# Tuning a minibinder against terminal repeat-encoded protein

The target was terminal repeat-encoded protein, or possibly one domain of it. Its binding site lay mostly across beta strands, with neighboring loops and a short stretch of helix, and mixed hydrophobic side chains with polar and charged ones.

Target sequence: MNKENVIKHLESDYEKNIFSEVITNDHSYLSKGYQIKDEDTIMLLLIDDSEVEVKFKSISIILSSKKHPGYLND

Starting minibinder, 76 residues: PSIAEILKELANIVAALGRKVAAEWAKYDNLAEEAREKGDYKEAERYAAIAEEILKPLRKIHDVYVDLVFAHLENQ

Structure prediction before any mutation:
Amino acid sequence: MNKENVIKHLESDYEKNIFSEVITNDHSYLSKGYQIKDEDTIMLLLIDDSEVEVKFKSISIILSSKKHPGYLND
Amino acid sequence: PSIAEILKELANIVAALGRKVAAEWAKYDNLAEEAREKGDYKEAERYAAIAEEILKPLRKIHDVYVDLVFAHLENQ
Repeated sequence: MNKENVIKHLESDYEKNIFSEVITNDHSYLSKGYQIKDEDTIMLLLIDDSEVEVKFKSISIILSSKKHPGYLND
Repeated sequence: PSIAEILKELANIVAALGRKVAAEWAKYDNLAEEAREKGDYKEAERYAAIAEEILKPLRKIHDVYVDLVFAHLENQ
């Protein structure tokens, strides 16, 4: 995907306090945060607190989850 | 198969379906955005509805996947 569209989608989900499912060429990541690493790469903070680096070009689509970070009965 | 193996297979299915629909979804999402920029909100709403229909099967599978992930995490 285009970098600007990726960031726009993730920022919108973050503002709503919901997770984003980031679908790449070979995997799906359920993300609760992000950090831009460089021009081509974003770091995703996953719901299990692990981190993954993905290239913007490898992202096919992003889905907004209906689950919040506090869904586990906070 | 283990719960972890089932979740990996489901993530692969969600990813495969996402790749299949991504271009068609993006086409109509872009058309909706273009219509909004022109102030044609009826046309924008029509394209946005088409984009949502394209995503609907993927959203259903995504919802199941997310529910299973959180159920698995609660049992850890």

Every structure and every verdict on binding here was computed, not measured.

The binder met the target with two helices. On helix 1, Ala15, Arg19, Ala22 and Trp25 made contact. Helix 2 supplied a longer face, running from Leu55 to Phe70. A script chose the mutations, and each mutant was built from and compared with the best design so far, called the template.

## 1. Lys20Glu

Lys20Glu, a charge reversal on helix 1, left the ranking about the same. The lysine had no lasting contact with the target, which may explain the tolerance, although the mutant could not be placed reliably. The template was kept.

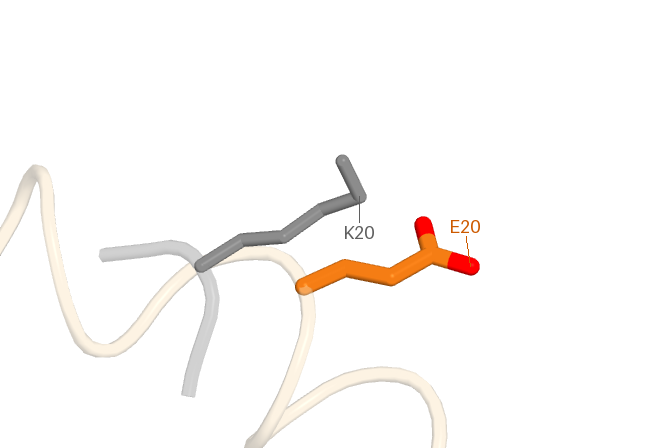
Lys20Glu, with the old side chain gray and the new one orange; target residues, blue in the close-ups, are too distant to appear here. In every panel, a dashed line is a polar contact in that particular model; some don't hold up in repeat predictions, and the text doesn't count them.

## 2. Lys38Arg

With Lys38Arg, the prediction was essentially unchanged. Neither positive side chain engaged the target from this helix 1 position. Elsewhere, binder Leu55 lost its contact with target Leu63 at no evident cost.

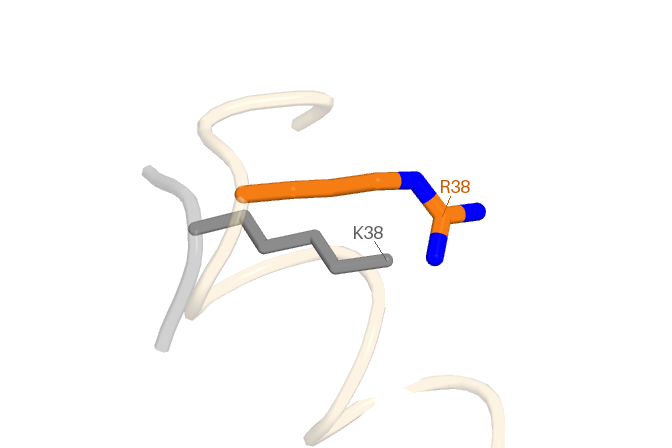
Lys38Arg, with the old binder overlaid on the new pose and no target residue near enough to draw.

## 3. Asp29Glu

Asp29Glu came out level with the template. The mutation lengthened an acidic side chain on helix 1 by one carbon, and neither version held a contact with the target.

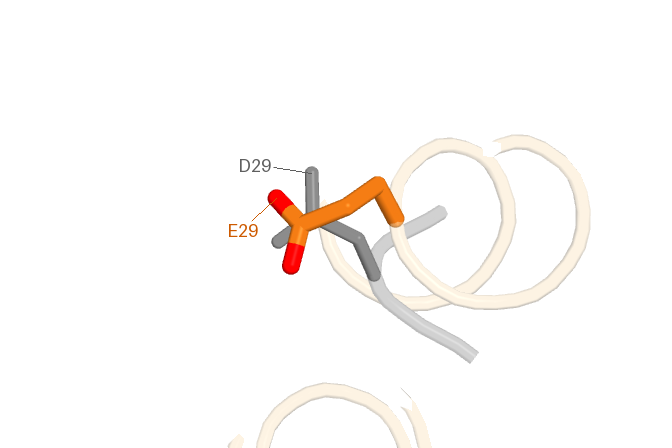
Asp29Glu, with no target residue within drawing range.

## 4. Phe70Ile

Phe70Ile, on helix 2, ranked about the same and was not kept. The phenylalanine had nestled among target Phe19, Ile47, Lys67, Tyr71 and Leu72, whereas isoleucine reached only Phe19. Binder Arg19 also lost a hydrogen bond. Possibly in compensation, binder Val69 settled against target Leu30 and Ile47, and binder Leu73 against target Asp48.

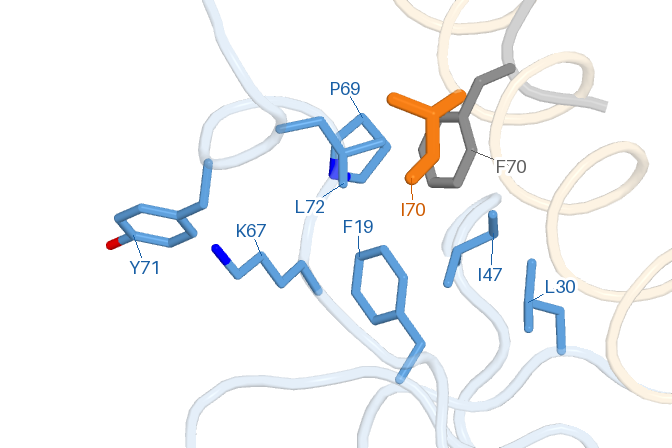
Phe70Ile among target Phe19, Leu30, Ile47, Lys67, Pro69, Tyr71 and Leu72.

## 5. Leu55Tyr

The modelled interaction got weaker with Leu55Tyr. This helix 2 leucine had rested against target Leu63, a natural hydrophobic pairing. A larger ring with a polar tip may have fitted poorly, but the mutant's placement was too uncertain to tell.

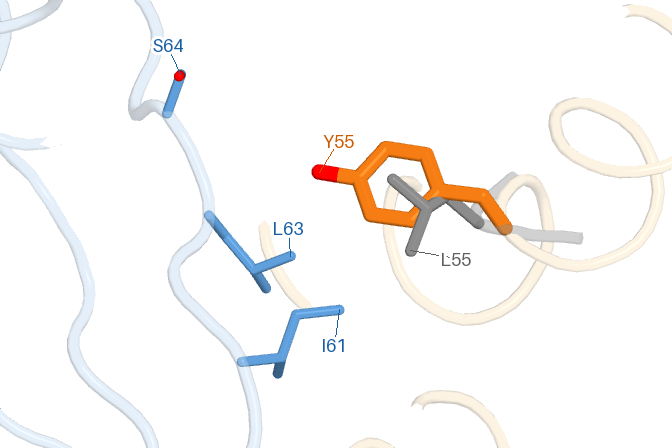
Leu55Tyr beside target Ile61, Leu63 and Ser64.

## 6. Leu73Met

Leu73Met made no real difference to the ranking. Near the end of helix 2, the leucine had only grazed target Ile47, so there was probably little to lose. The methionine's contacts could not be established.

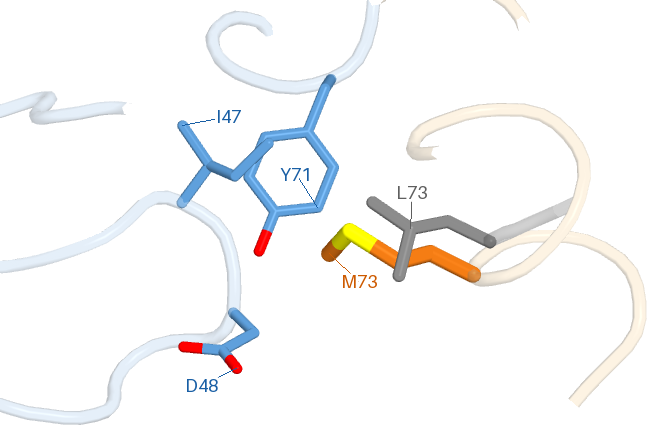
Leu73Met near target Ile47, Asp48 and Tyr71.

## 7. Glu74Val

Glu74Val roughly tied with the template, which was still the starting design. Neither the acid nor its hydrophobic replacement made steady contact with the target from this end of helix 2.

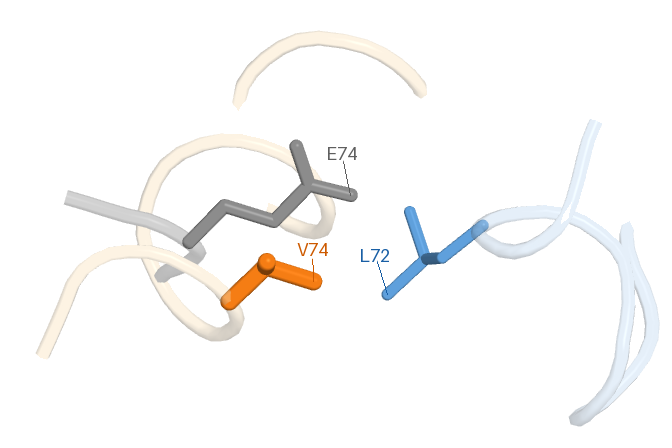
Glu74Val with target Leu72.

## 8. Arg19Asp/Ala22Leu/Glu33Ala/Tyr65Val

Arg19Asp/Ala22Leu/Glu33Ala/Tyr65Val came out behind in the prediction. In the template, binder Arg19 had hydrogen-bonded to the backbone of target Thr24 and Asn25, Ala22 had touched target Ser60, and Tyr65 on helix 2 had leaned on target Glu21. Binder Glu33 had no partner. With no dependable pose for the mutant, the loss could not be traced to one mutation.

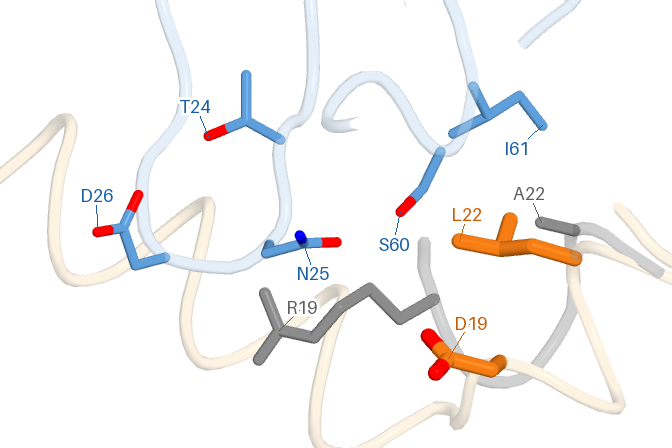
Arg19Asp and Ala22Leu, overlaid on the earlier pose, with target Thr24, Asn25, Asp26, Ser60 and Ile61.

## 9. Arg19Lys/Leu58Phe/Asp67Leu/Val69Asn

Arg19Lys/Leu58Phe/Asp67Leu/Val69Asn ranked worse. Besides the hydrogen-bonding arginine, it replaced three helix 2 residues: Leu58 had lain against target Ile23 and Leu63, Asp67 had formed a salt bridge with target Lys67, and Val69 had brushed target Ile47. Extra bulk or polarity beside these hydrophobic residues may have hurt, but no trustworthy pose was available to separate the effects.

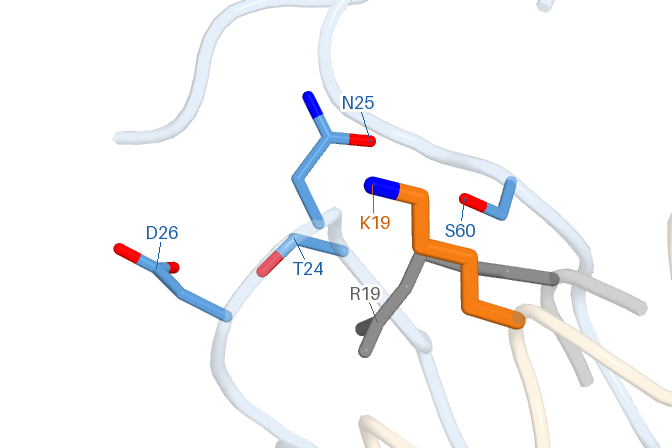
Arg19Lys with target Thr24, Asn25, Asp26 and Ser60.

## 10. Asn12Lys/Arg19Ile/Val66Ala/Asp67Ala

Asn12Lys/Arg19Ile/Val66Ala/Asp67Ala came out far ahead in the prediction and became the template. On helix 1, Lys12 only skimmed the target, much as asparagine had. Ile19 gave up arginine's backbone hydrogen bonds but stayed against target Asn25. On helix 2, Ala66 touched target Phe19 in place of Leu30 and Lys67, and Ala67 dropped the salt bridge.

Helix 1 also gained contacts: binder Ala11 met target His27 and formed a backbone-to-backbone hydrogen bond with target Ser28, which binder Val14 now touched too. Binder Trp25, His62 and Tyr65 lost some packing. This mutant alone could not show which mutation deserved the credit.

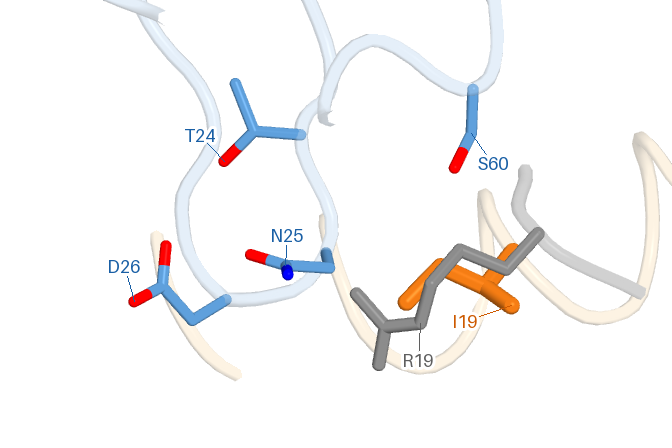
Arg19Ile with target Thr24, Asn25, Asp26 and Ser60.

## 11. Ala67Asp

Ala67Asp, a return to the starting residue, made the modelled interaction weaker. The salt bridge to target Lys67 came back and binder Phe70 gained contacts, but binder Ala22, Ala66 and Val69 lost their packing against target Ile61, Phe19 and Ile47, respectively. The charge pair may not have repaid those losses or the cost of shedding water. Alanine stayed.

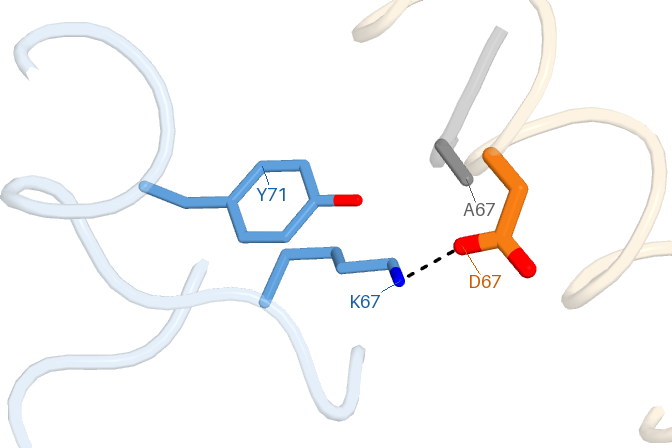
Ala67Asp beside target Lys67 and Tyr71.

## 12. Tyr65Arg

Tyr65Arg ranked better and was carried forward. The tyrosine had rested on target Leu30, while arginine hydrogen-bonded to both the backbone and the side chain of target Ser28. Its long reach and hydrogen-bond donors probably suited this polar spot on the strand. Meanwhile, binder Ala11 and Val14 lost their recent contacts, and Ile19 settled against target Ile23, Asp26 and His27.

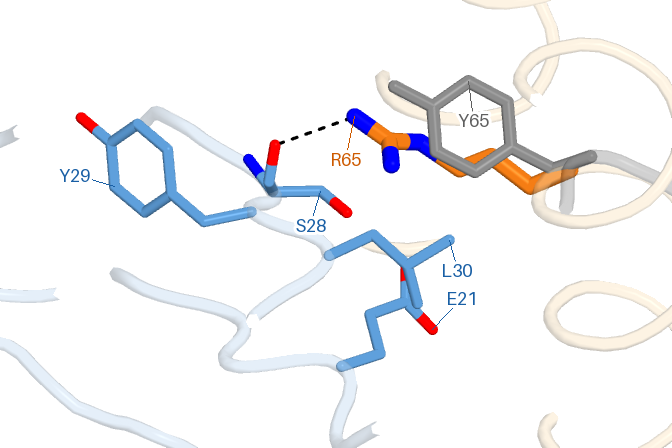
Tyr65Arg with target Glu21, Ser28, Tyr29 and Leu30.

## 13. Ile19Arg

Ile19Arg fell far behind in the prediction. Arginine touched the same target residues as isoleucine (Ile23, Asp26 and His27), while binder Arg65 lost its hydrogen bond to the target's Ser28 side chain. Those contacts hardly explained so large a drop. A compact hydrophobic residue may have been easier to bury beside target Ile23 than a long, charged one.

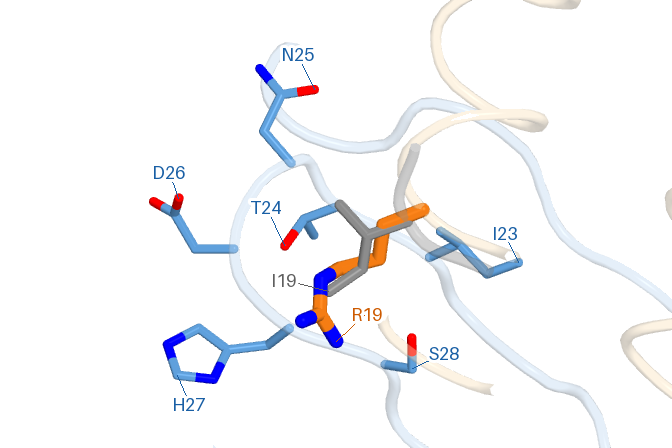
Ile19Arg against the target stretch from Ile23 to Ser28.

## 14. Ile6Val/Ile19Arg/Arg65Tyr/Ala66Val

With Ile6Val/Ile19Arg/Arg65Tyr/Ala66Val, the modelled interaction got much weaker. The pose shifted, and the losses included a salt bridge from binder Asp63 to target Lys66. Binder Arg19 hydrogen-bonded to the backbone of target Asn25, Tyr65 kept the backbone bond to target Ser28 but not the side-chain one, and Val66 pressed on target Leu30. Position 6 stayed out of contact. Arg19 and Tyr65 had each ranked lower in single comparisons, making them the likely culprits.

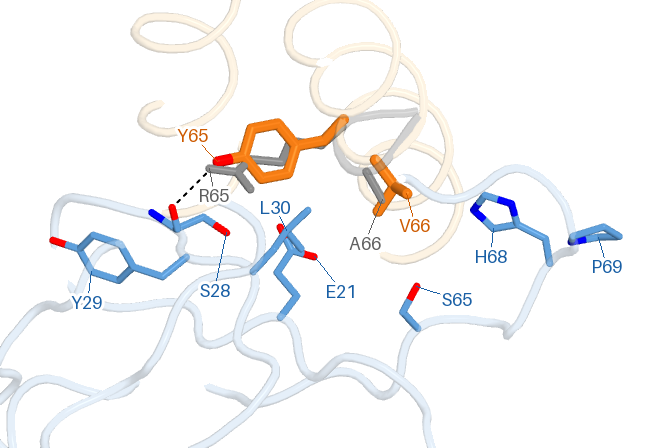
Arg65Tyr and Ala66Val with target Glu21, Ser28, Tyr29, Leu30, Ser65, His68 and Pro69.

## 15. Arg65Val/Val69Leu/Phe70Trp/Glu74His

Arg65Val/Val69Leu/Phe70Trp/Glu74His, all on helix 2, ranked far worse. Valine's side chain could not replace arginine's hydrogen bonds to target Ser28. Binder Val69 and Phe70 had both fitted against target Leu30 and Ile47, where larger residues may have caused crowding, while Glu74 had no steady partner. The mutant's pose was unreliable, so the cause remained open.

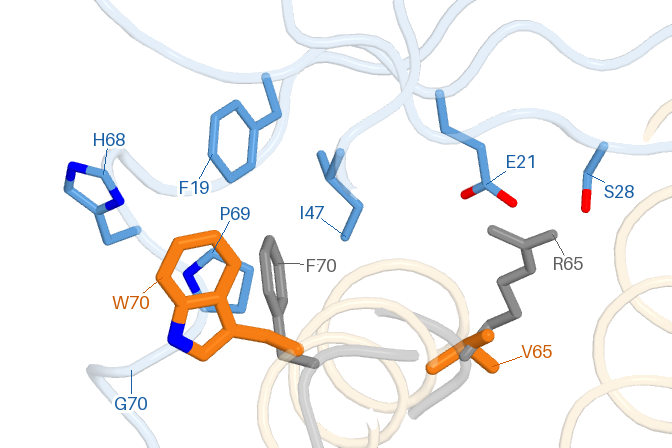
Phe70Trp and Arg65Val with target Phe19, Glu21, Ser28, Ile47, His68, Pro69 and Gly70.

## 16. Ala66Val

Ala66Val strengthened the modelled interaction and joined the template. Alanine had scarcely reached target Leu30, but valine sat against both Leu30 and Phe19, plausibly filling a hydrophobic gap. Binder Phe70 traded target Pro69 for Leu72, and the gain came despite binder His62 losing a hydrogen bond to target Ser65. The alanine introduced in mutant 10 may therefore have been a passenger among helpful mutations.

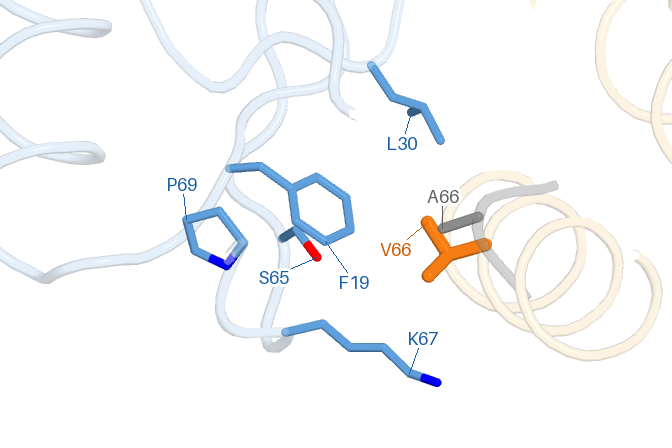
Ala66Val among target Phe19, Leu30, Ser65, Lys67 and Pro69.

## 17. Leu58His

Leu58His put the design far behind in the prediction. Leucine had spanned target Ile61 and Leu63, whereas histidine kept only Leu63, and binder Ala26 came away from target Ser60. New contacts from binder His62 did not rescue it. A polar ring was probably a poor match for this hydrophobic patch.

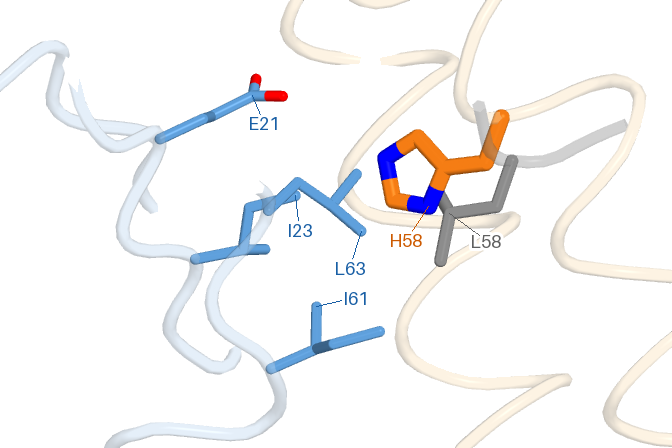
Leu58His with target Glu21, Ile23, Ile61 and Leu63.

## 18. Glu74Leu

After Glu74Leu the ranking hardly moved, and the template stood. Glutamate had only brushed target Tyr71, and leucine found no lasting contact, consistent with a position on the rim of the interface.

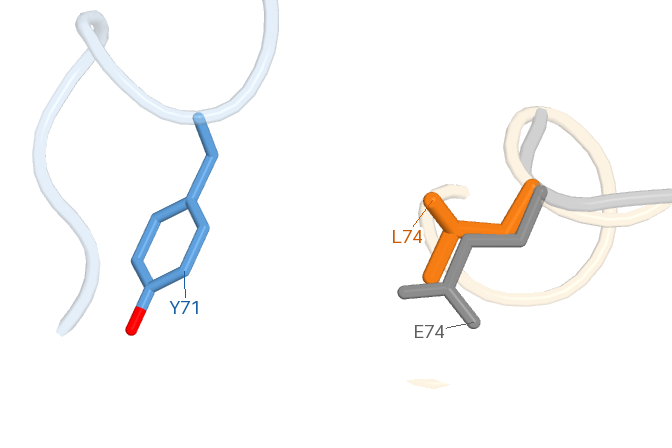
Glu74Leu near target Tyr71.

## What this target wanted from a binder

The best design was mutant 16, which ranked far better than the start and had a confidently predicted interface. Its net mutations were Asn12Lys/Arg19Ile/Tyr65Arg/Asp67Ala, with position 66 back at its original valine. Asn12Lys was never tested alone.

Final sequence: PSIAEILKELAKIVAALGIKVAAEWAKYDNLAEEAREKGDYKEAERYAAIAEEILKPLRKIHDVRVALVFAHLENQ

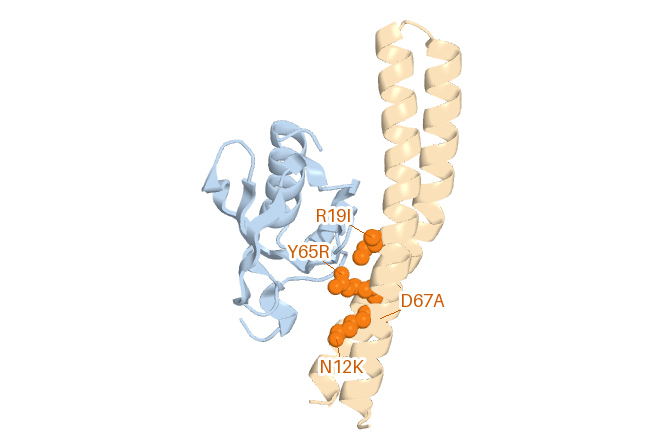
The final complex, with the target pale blue, the binder pale orange and side chains that differ from the start as orange spheres.

The predictions favored a largely hydrophobic face on helix 2. Binder Leu58 covered target Ile61 and Leu63, Val66 met target Phe19 and Leu30, and Val69 shared Leu30. Binder Phe70 sat among target Phe19, Ile47, Tyr71 and Leu72, although isoleucine had been tolerated there in the starting design.

The favored polar residues had specific partners. Binder Arg65 hydrogen-bonded to target Ser28 and formed a salt bridge with target Glu21, which also hydrogen-bonded to binder His62. On helix 1, the predictions strongly preferred isoleucine to arginine at position 19, against target Ile23, Asp26 and His27, with binder Ala22, Trp25 and Ala26 extending that face.

The choices to avoid in the binder, by these predictions, were arginine at 19, tyrosine at 55, histidine at 58, the undersized alanine at 66 and aspartate at 67, even with its salt bridge. The single mutations tried at 20, 29, 38, 73 and 74 mattered little.